# A nanobody against a sugar phosphotransferase EIIA protein

The target was phosphoenolpyruvate-dependent sugar phosphotransferase system EIIA 2, from bacteria.

Target sequence: MLSMMEGVKKMASRKIDGILNERLIDLDLVARNKREAIEGLVDRLYEVGNVTDREDFIKDVFEREKEGVTGIGNHIAIPHGKSDAVKATSIAVGRVKDGIPWESLDREPVRVVILFAVRNADTTNVHLKLLSEVAMALADDDTLKRLLETDDKKEIIHLLSQEMN

Starting nanobody, numbered sequentially along the chain: QVQLVESGGGLVQAGGSLRLSCAASGFTFPIVMMAWYRQAPGKEREWVAAINVISGSTKYADSVKGRFTISRDNAKNTVYLQMNSLKPEDTAVYYCYVMDLDAYWGQGTQVTVSA

Here is the predicted structure of the unmutated complex.
Amino acid sequence: MLSMMEGVKKMASRKIDGILNERLIDLDLVARNKREAIEGLVDRLYEVGNVTDREDFIKDVFEREKEGVTGIGNHIAIPHGKSDAVKATSIAVGRVKDGIPWESLDREPVRVVILFAVRNADTTNVHLKLLSEVAMALADDDTLKRLLETDDKKEIIHLLSQEMN
Amino acid sequence: QVQLVESGGGLVQAGGSLRLSCAASGFTFPIVMMAWYRQAPGKEREWVAAINVISGSTKYADSVKGRFTISRDNAKNTVYLQMNSLKPEDTAVYYCYVMDLDAYWGQGTQVTVSA
């Protein structure tokens, strides 16, 4: 048994813990454009070990960007990368103070970037459940407002992992 | 190739009911969420209801709780909005919203509630 005590315990199997944590959140992301924002978030994924090849993952994210419009409106973008360079399916969240140009459904600048890093082999219920929970959070106008405004990384995690009845 | 086909809008008197439908097709990735939004003349578009396709959980804007019910037919990739006890304030264009890794909007269906 793990005496784990705490020190050997990886991640609890809760919906979000292994997928998004405070080290994957940058509320003061410095970026002037889409490329810089994606690169800054990939750097966080790389630092924690969830992405094992920075350049390959960035390339895969940009190949996906060619396929559609990831700015979903309300200053939010949800870029995706499905890649062999991803060791663990996870999310990185960044907020840029002044907004950046990004192809968006409402043609407004993007301030919050939620980057999905997806392992190629990952087809599990956990992956789809995560995406559905984030999608539900992004539907709620009050949640969107808090994502743009809060200075509390724990609130970001809470907002993106909470389901409503 | 993605298509969202909305139906069920129309004119109804206050206190009446309508049921909106949105059939989703052409997706190559799993759908994870479906929702309804609405936009009244001169106002910003607002969220109405959402359903988590994976878990089945639902949530509603405060203005419609207890009156509107969102549901889906898993086999048909179709989301519904049952609207009861309609008020003139519910008059709007109602939009279907569907999400896989990307987001998609329907063209909208008009709901008009007369006093």
């Amino acid at each position: 048994m793990l005496s784990m005590m705490e020190g050997v315990k990886k991640m609890a199997s809760r919906k979000i813990d292994g997928i998004l944590n405070e080290r994957l959140i940058d509320l003061d992301l410095v970026a002037r454009n889409k490329r810089e924002a994606i690169e800054g978030l990939v750097d966080r994924l790389y630092e924690v070990g969830n992405v094992t090849d920075r350049e390959d993952f960035i390339k895969d994210v940009f190949e996906r960007e060619k396929e559609g419009v990831t700015g979903i409106g309300n200053h939010i973008a949800i870029p995706h990368g499905k890649s062999d360079a991803v060791k663990a399916t996870s999310i990185a969240v960044g907020r840029v103070k002044d907004g950046i140009p990004w192809e968006s459904l409402d043609r407004e600048p993007v301030r919050v970037v939620i980057l999905f890093a997806v392992r190629n082999a990952d087809t599990t219920n956990v992956h789809l459940k995560l995406l559905s929970e984030v999608a539900m959070a992004l539907a709620d106008d009050d949640t969107l407002k808090r994502l743009l405004e809060t200075d509390d990384k724990k609130e970001i995690i809470h907002l993106l992992s909470q389901e409503m009845n | 190739q993605v298509q969202l086909v909305e139906s069920g809008g129309g004119l109804v008197q206050a206190g009446g009911s309508l049921r909106l439908s949105c059939a989703a097709s052409g997706f190559t990735f799993p759908i994870v969420m479906m929702a309804w939004y609405r936009q009244a003349p001169g106002k910003e578009r607002e969220w109405v209801a959402a359903i988590n396709v994976i878990s089945g959980s639902t949530k509603y804007a405060d203005s419609v709780k207890g009156r509107f019910t969102i549901s889906r037919d898993n086999a048909k990739n179709t989301v519904y909005l049952q609207m009861n006890s309609l008020k003139p304030e519910d008059t709007a264009v109602y939009y279907c919203y569907v999400m896989d890794l990307d987001a998609y909007w329907g063209q909208g269906t008009q709901v008009t509630v007369s006093a």

Every structure and binding effect we discuss here was computed, not measured.

## The CDR loops and the target surface

We began with a variant carrying p.Ile51Leu, p.Lys59Asn and p.Asp102Gly, and predicted binding was greatly diminished. No reliable pose emerged. In the starting design, our parent, Lys59 and Asp102 had formed salt bridges with target Asp140 and Arg64, while Ile51 only grazed target Met136. Losing both charges may have hurt, and we kept the parent.

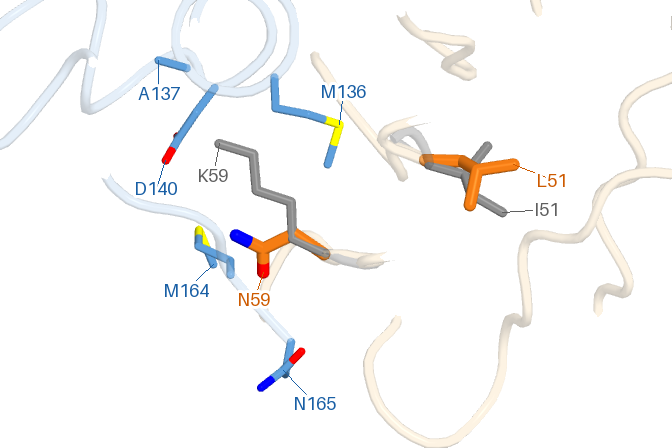
Swaps p.Lys59Asn and p.Ile51Leu, laid onto the parent's pose near target Met136 and Asp140, with old side chains gray, new ones orange and target residues blue. Here and below, any dashes link polar atoms that lie close in one sampled model; some don't hold up in repeat predictions, and the text doesn't count them.

Next came p.Val32Thr with p.Leu101Gly, and the modelled hold was much tighter. In CDR1, Thr32 sat against target Leu131 and Ser132, as valine had. In CDR3, glycine gave up leucine's packing and backbone hydrogen bond with target His80, perhaps freeing the loop from a greasy side chain in polar surroundings. Binder Lys59 also switched its salt bridge from target Asp140 to Glu163. This became the parent.

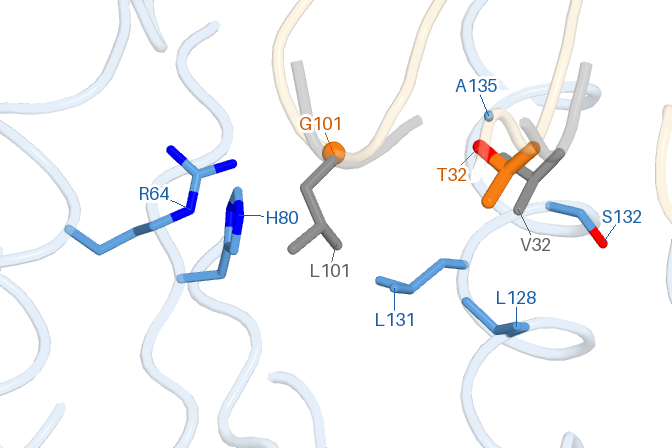
Swaps p.Val32Thr and p.Leu101Gly, with target Arg64, His80, Leu131 and Ser132.

For p.Asn52Asp, p.Tyr97Ile and p.Gly101Asp, the computed call was neutral. Binder Asp52 preserved asparagine's hydrogen bond to target Ser132, and position 97 lost only a faint touch on target Ile72. Asp101 paired with target Arg64 and Lys82, a sensible match of charges, yet the set brought no net gain and the parent stayed.

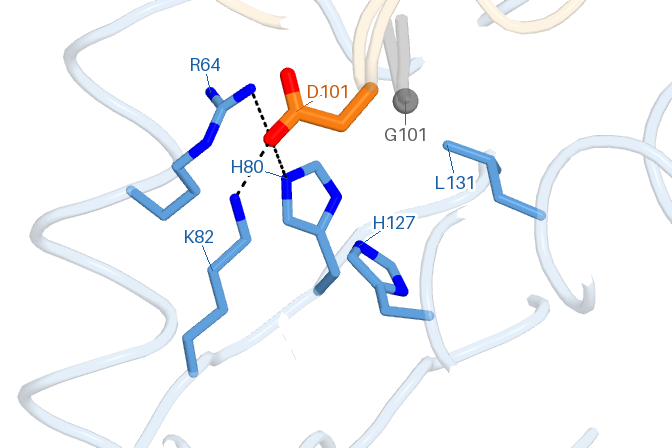
Swap p.Gly101Asp, with target Arg64, His80 and Lys82.

With p.Thr32Val, p.Met99Phe, p.Gly101Phe and p.Asp102Asn, predicted binding fell sharply. Binder Val32 still met target Ser132, Phe99 added target Ile78 to its Ala135 contact, and Phe101 lay against target His80, Phe116 and Leu131. But Asn102 lost the salt bridge to target Arg64, and binder Lys59 lost its hydrogen bond to the target's Met136 backbone. Extra packing apparently did not compensate.

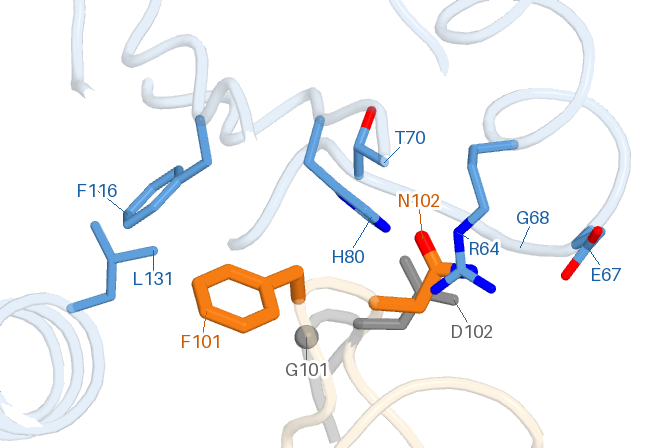
Swaps p.Asp102Asn and p.Gly101Phe, with target Arg64, His80, Phe116 and Leu131.

Under p.Lys59Ile, p.Tyr97Leu, p.Asp102Val and p.Ala103Leu, the expected hold was much looser. The pose shifted, with binder Leu103 meeting target Ile78 instead of Ile72 and Leu97 making no steady contact. Ile59 and Val102 still touched the target but could not form the salt bridges to its Glu163 and Arg64, probably a poor trade.

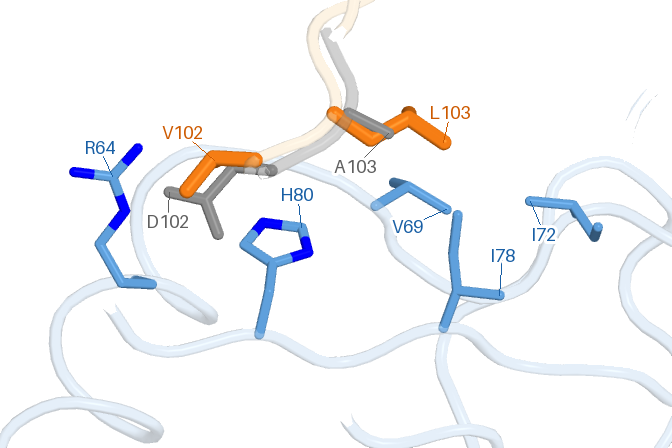
Swaps p.Asp102Val and p.Ala103Leu, with the old binder laid onto the new pose near target Arg64, Ile72, Ile78 and His80.

## CDR2 and its neighboring loops

The pair p.Ile51Phe and p.Asn52Ile was strongly unfavorable in the prediction. No dependable pose was found. Binder Ile51 had hardly reached target Met136, whereas Asn52 had hydrogen-bonded to target Ser132. An isoleucine side chain cannot make that bond, so position 52 was the likelier culprit.

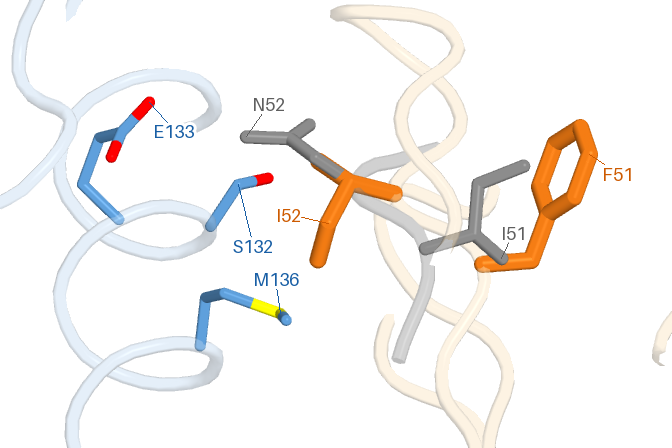
Swaps p.Asn52Ile and p.Ile51Phe, with target Ser132, Glu133 and Met136.

In the variant with p.Pro30Glu, p.Asp100Thr, p.Gly101Glu and p.Ala103Ile, predicted binding was preserved. Binder Glu30 stayed on target Leu128, position 100 remained marginal, and Ile103 touched target Leu105 as well as Ile72. Glu101 formed salt bridges with target Arg64 and Lys82. Again an acid seemed tolerated there, but the parent stayed.

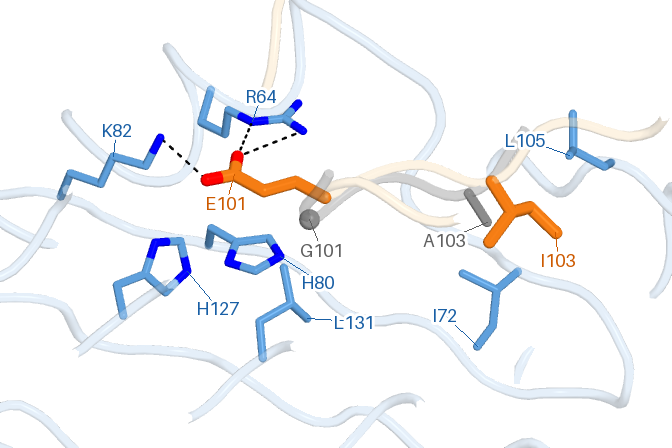
Swaps p.Gly101Glu and p.Ala103Ile, with target Arg64, Ile72, Lys82 and Leu105.

After p.Met33His, p.Ile54Leu and p.Asp102Asn, the modelled hold was far looser. The binder found no trustworthy pose. Its Met33 had covered target Ala135 and Met136, Ile54 had rested on target Leu128 and Ser132, and Asp102 had paired with target Arg64. A polar ring may suit methionine's hydrophobic site poorly, though we could not separate the swaps.

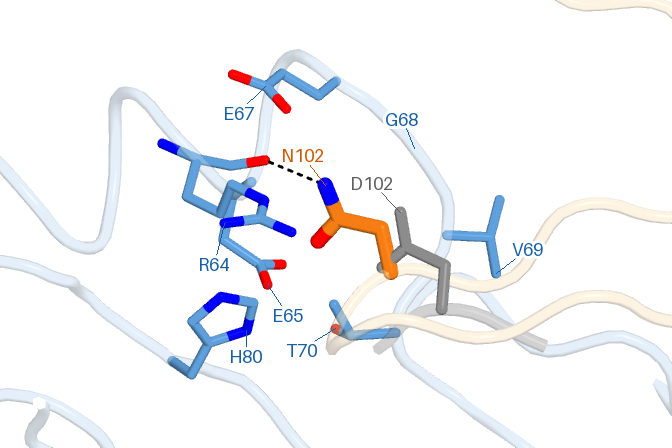
Swap p.Asp102Asn, with target Arg64, Gly68 and Val69.

For p.Ser55Asp, p.Met99Tyr and p.Asp102Ser, the computed call was favorable. Binder position 55, previously without a steady contact, hydrogen-bonded to target Asn165. Tyr99 kept methionine's contact with target Ala135 and added a hydrogen bond to target His80. Ser102 exchanged the Arg64 salt bridge for a hydrogen bond to the target's Val69 backbone, so that bridge was evidently dispensable. This became the parent.

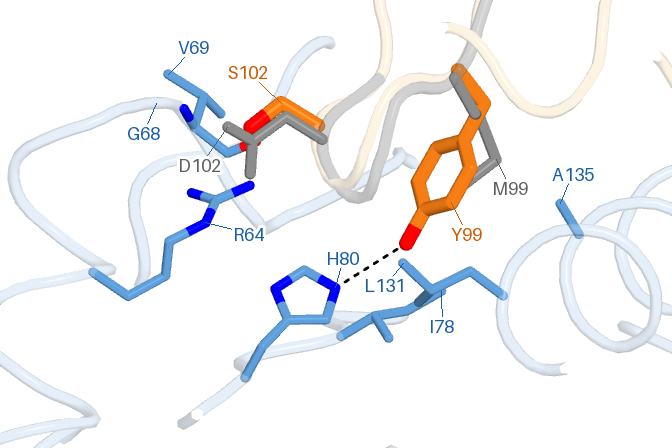
Swaps p.Asp102Ser and p.Met99Tyr, with target Arg64, Val69, His80 and Ala135.

## CDR1 and CDR3

With p.Thr32Trp, p.Lys59Phe, p.Tyr99Phe and p.Ser102Thr, predicted binding was severely diminished. No credible pose remained. Tryptophan may have been too large for binder Thr32's place against target Leu128 and Ser132. The phenylalanine side chains could not reproduce Lys59's salt bridge to target Glu163 or Tyr99's hydrogen bond to target His80, and threonine added a branch beside target Gly68.

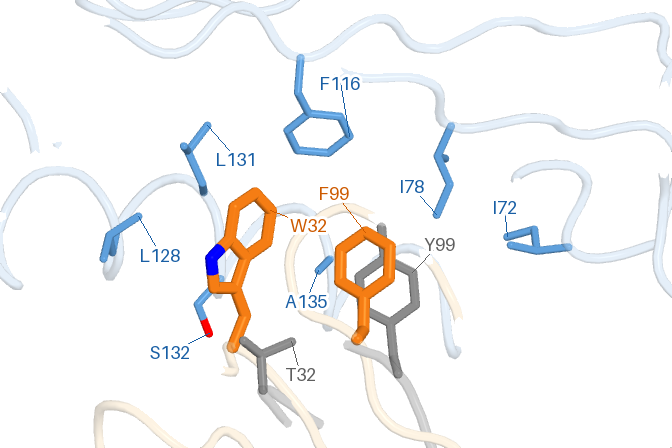
Swaps p.Thr32Trp and p.Tyr99Phe, with target Leu128, Leu131, Ser132 and Ala135.

The swaps p.Phe29Asp, p.Thr32Val, p.Asp100Asn and p.Ala103Pro made the expected hold tighter. The restored binder Val32 touched target Leu131 alongside Leu128 and Ser132, Pro103 kept target Ile72, and Asn100 had no steady partner. Binder Gly101, through its backbone, and Ser102 both gained hydrogen bonds to target Arg64, perhaps because proline organized the loop. Asp29 was harder to explain, as it lost phenylalanine's packing and sat near the like-charged target Glu67. This became the parent.

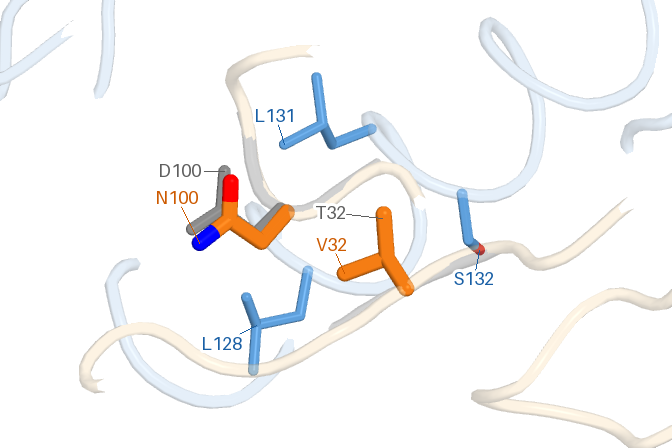
Swaps p.Thr32Val and p.Asp100Asn, with target Leu128, Leu131 and Ser132.

The prediction for p.Gly101Tyr with p.Pro103Gln was unfavorable. Binder Tyr101 spread over target Arg64, His80 and Leu131 and hydrogen-bonded to His127, while Gln103 bonded to the target's Ile72 backbone. However, binder positions 101 and 102 lost their hydrogen bonds to target Arg64, which may have mattered more.

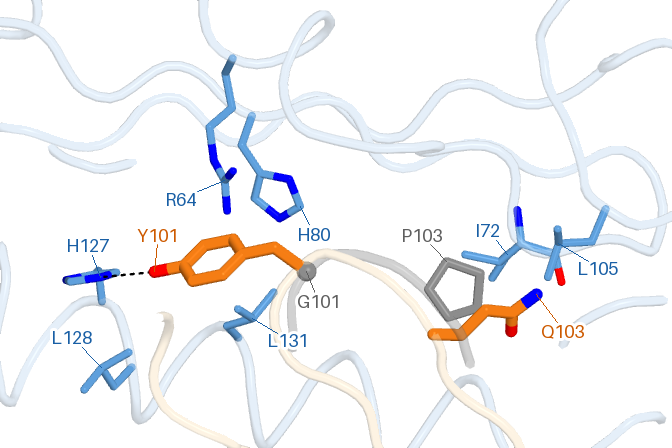
Swaps p.Gly101Tyr and p.Pro103Gln, with target Arg64, Ile72, His80 and His127.

## The target helix and the loop after Arg64

With p.Pro30Ile and p.Ile51Tyr, predicted binding was essentially preserved. Binder Ile30 rested on target Leu128 as proline had, and Tyr51 only skimmed target Met136, like isoleucine. The parent stayed, but tolerance of a ring at 51 strengthened our earlier suspicion of isoleucine at 52.

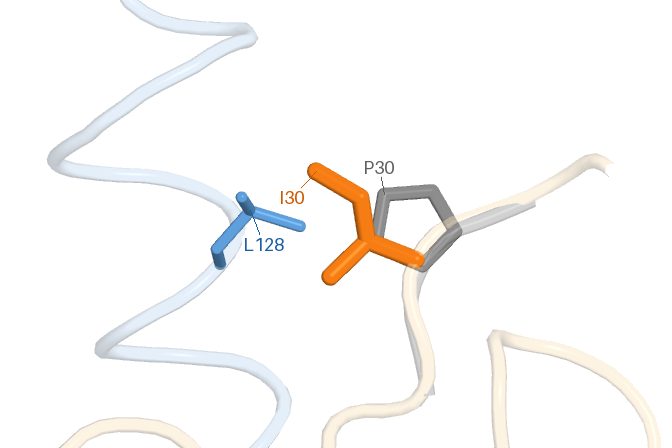
Swap p.Pro30Ile, with target Leu128.

Under p.Asn52Ile and p.Ile54Asn, the modelled hold was much looser. Binder Ile52 lay against target Ser132 and Met136 without the hydrogen bond. Asn54 lost isoleucine's packing against target Leu128 and Ser132 and merely brushed Lys129. The polar and hydrophobic side chains had traded places, and apparently neither suited its new site.

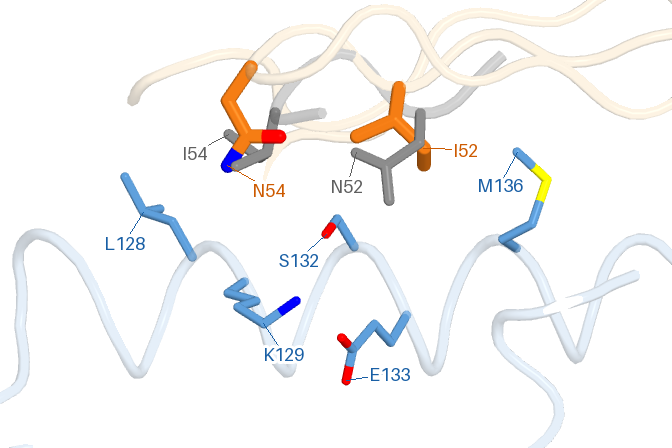
Swaps p.Asn52Ile and p.Ile54Asn, with target Leu128, Lys129, Ser132 and Met136.

For p.Asn52Asp with p.Ser102Gly, the computed call was unfavorable. Binder Asp52 retained the contacts with target Ser132 and Met136, but Gly102 lost serine's hydrogen bonds to target Arg64 and the Val69 backbone. Since Asp52 had appeared in a neutral variant, the missing hydroxyl was the likelier cause.

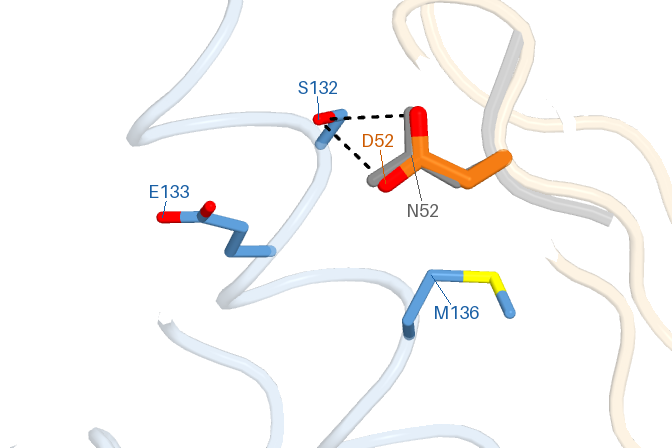
Swap p.Asn52Asp, with target Ser132, Glu133 and Met136.

In the variant with p.Met33Ser, p.Tyr97Phe and p.Tyr99His, predicted binding was greatly diminished. Binder Ser33 scarcely reached target Ala135 and Met136, His99 lost tyrosine's contact with target Leu131, and Phe97 made no steady contact. The pose shifted, and CDR3 lost hydrogen bonds to target Arg64 and Val69. Smaller, more polar side chains probably left the helix poorly covered.

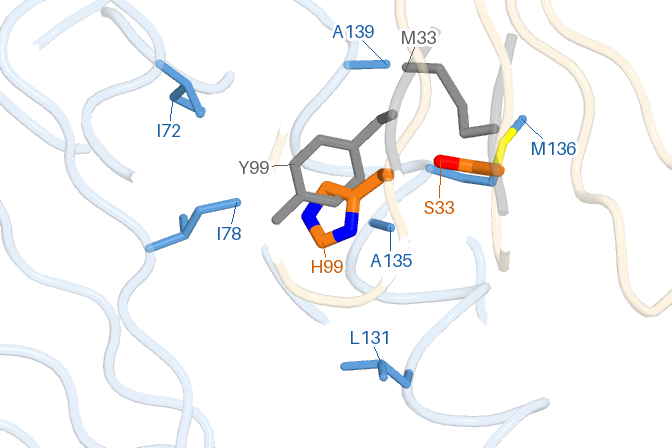
Swaps p.Tyr99His and p.Met33Ser, with target Leu131, Ala135 and Met136.

With p.Ser102Phe and p.Pro103Tyr, the expected hold was looser. Binder Phe102 lay across target Arg64, Glu67, Gly68 and Thr70, while Tyr103 touched target Ile72 and Leu105 and made a backbone hydrogen bond with Val69. Serine's hydrogen bonds were gone, as was binder Gly101's bond to target Arg64. Broader contact again seemed a poor substitute.

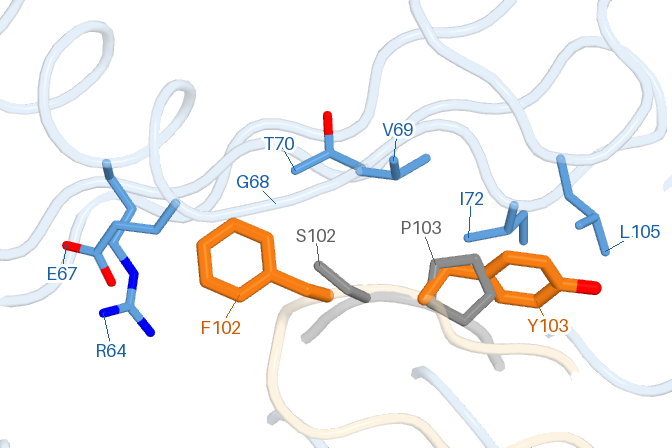
Swaps p.Ser102Phe and p.Pro103Tyr, with target Arg64, Gly68, Val69 and Ile72.

## The whole interface

The best design carried p.Phe29Asp, p.Ser55Asp, p.Met99Tyr, p.Asp100Asn, p.Leu101Gly, p.Asp102Ser and p.Ala103Pro, with position 32 back at valine. It was predicted to bind far better than the start, with a confidently modelled interface.

Its sequence: QVQLVESGGGLVQAGGSLRLSCAASGFTDPIVMMAWYRQAPGKEREWVAAINVIDGSTKYADSVKGRFTISRDNAKNTVYLQMNSLKPEDTAVYYCYVYNGSPYWGQGTQVTVSA

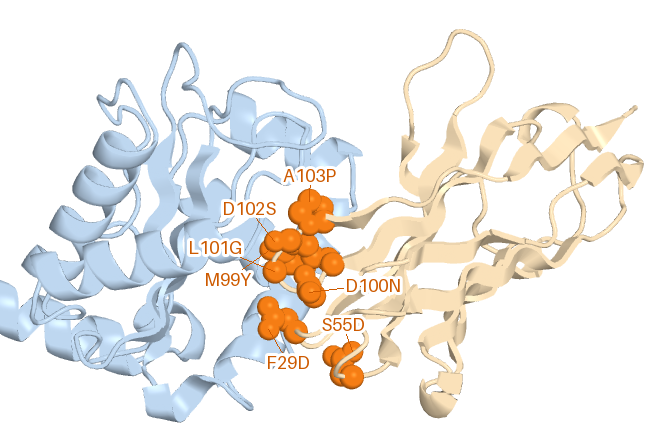
The whole final complex, with the target pale blue, the binder pale orange and side chains that differ from the start as orange spheres.

So what did this target want? Because swaps came in groups, our answers were inferences. Along the target helix from Leu128 to Met136, the predictions favored close, largely hydrophobic cover from binder Val32 (or threonine), Met33, Ile54 and Tyr99. They also favored a hydrogen-bonding side chain at binder position 52 for target Ser132, and Lys59 for the target's Met136 backbone and nearby acids. Binder Trp47 and Ala50 lent support but were never varied.

Around target Arg64, Val69 and Ile72, the predictions favored a compact CDR3 tip of Gly101, Ser102 and Pro103. Acids at 101 were tolerated in an earlier parent, and binder positions 30 and 51 looked permissive. Binder Asp29 and Asp55 came with improved variants, but both ended near target acids and neither was shown to help alone.

The predictions argued against bulky hydrophobic or aromatic side chains at binder positions 101 and 102, tryptophan at 32, polar replacements at 33 or 54, isoleucine at 52, and giving up Lys59 or the Ser102 hydroxyl.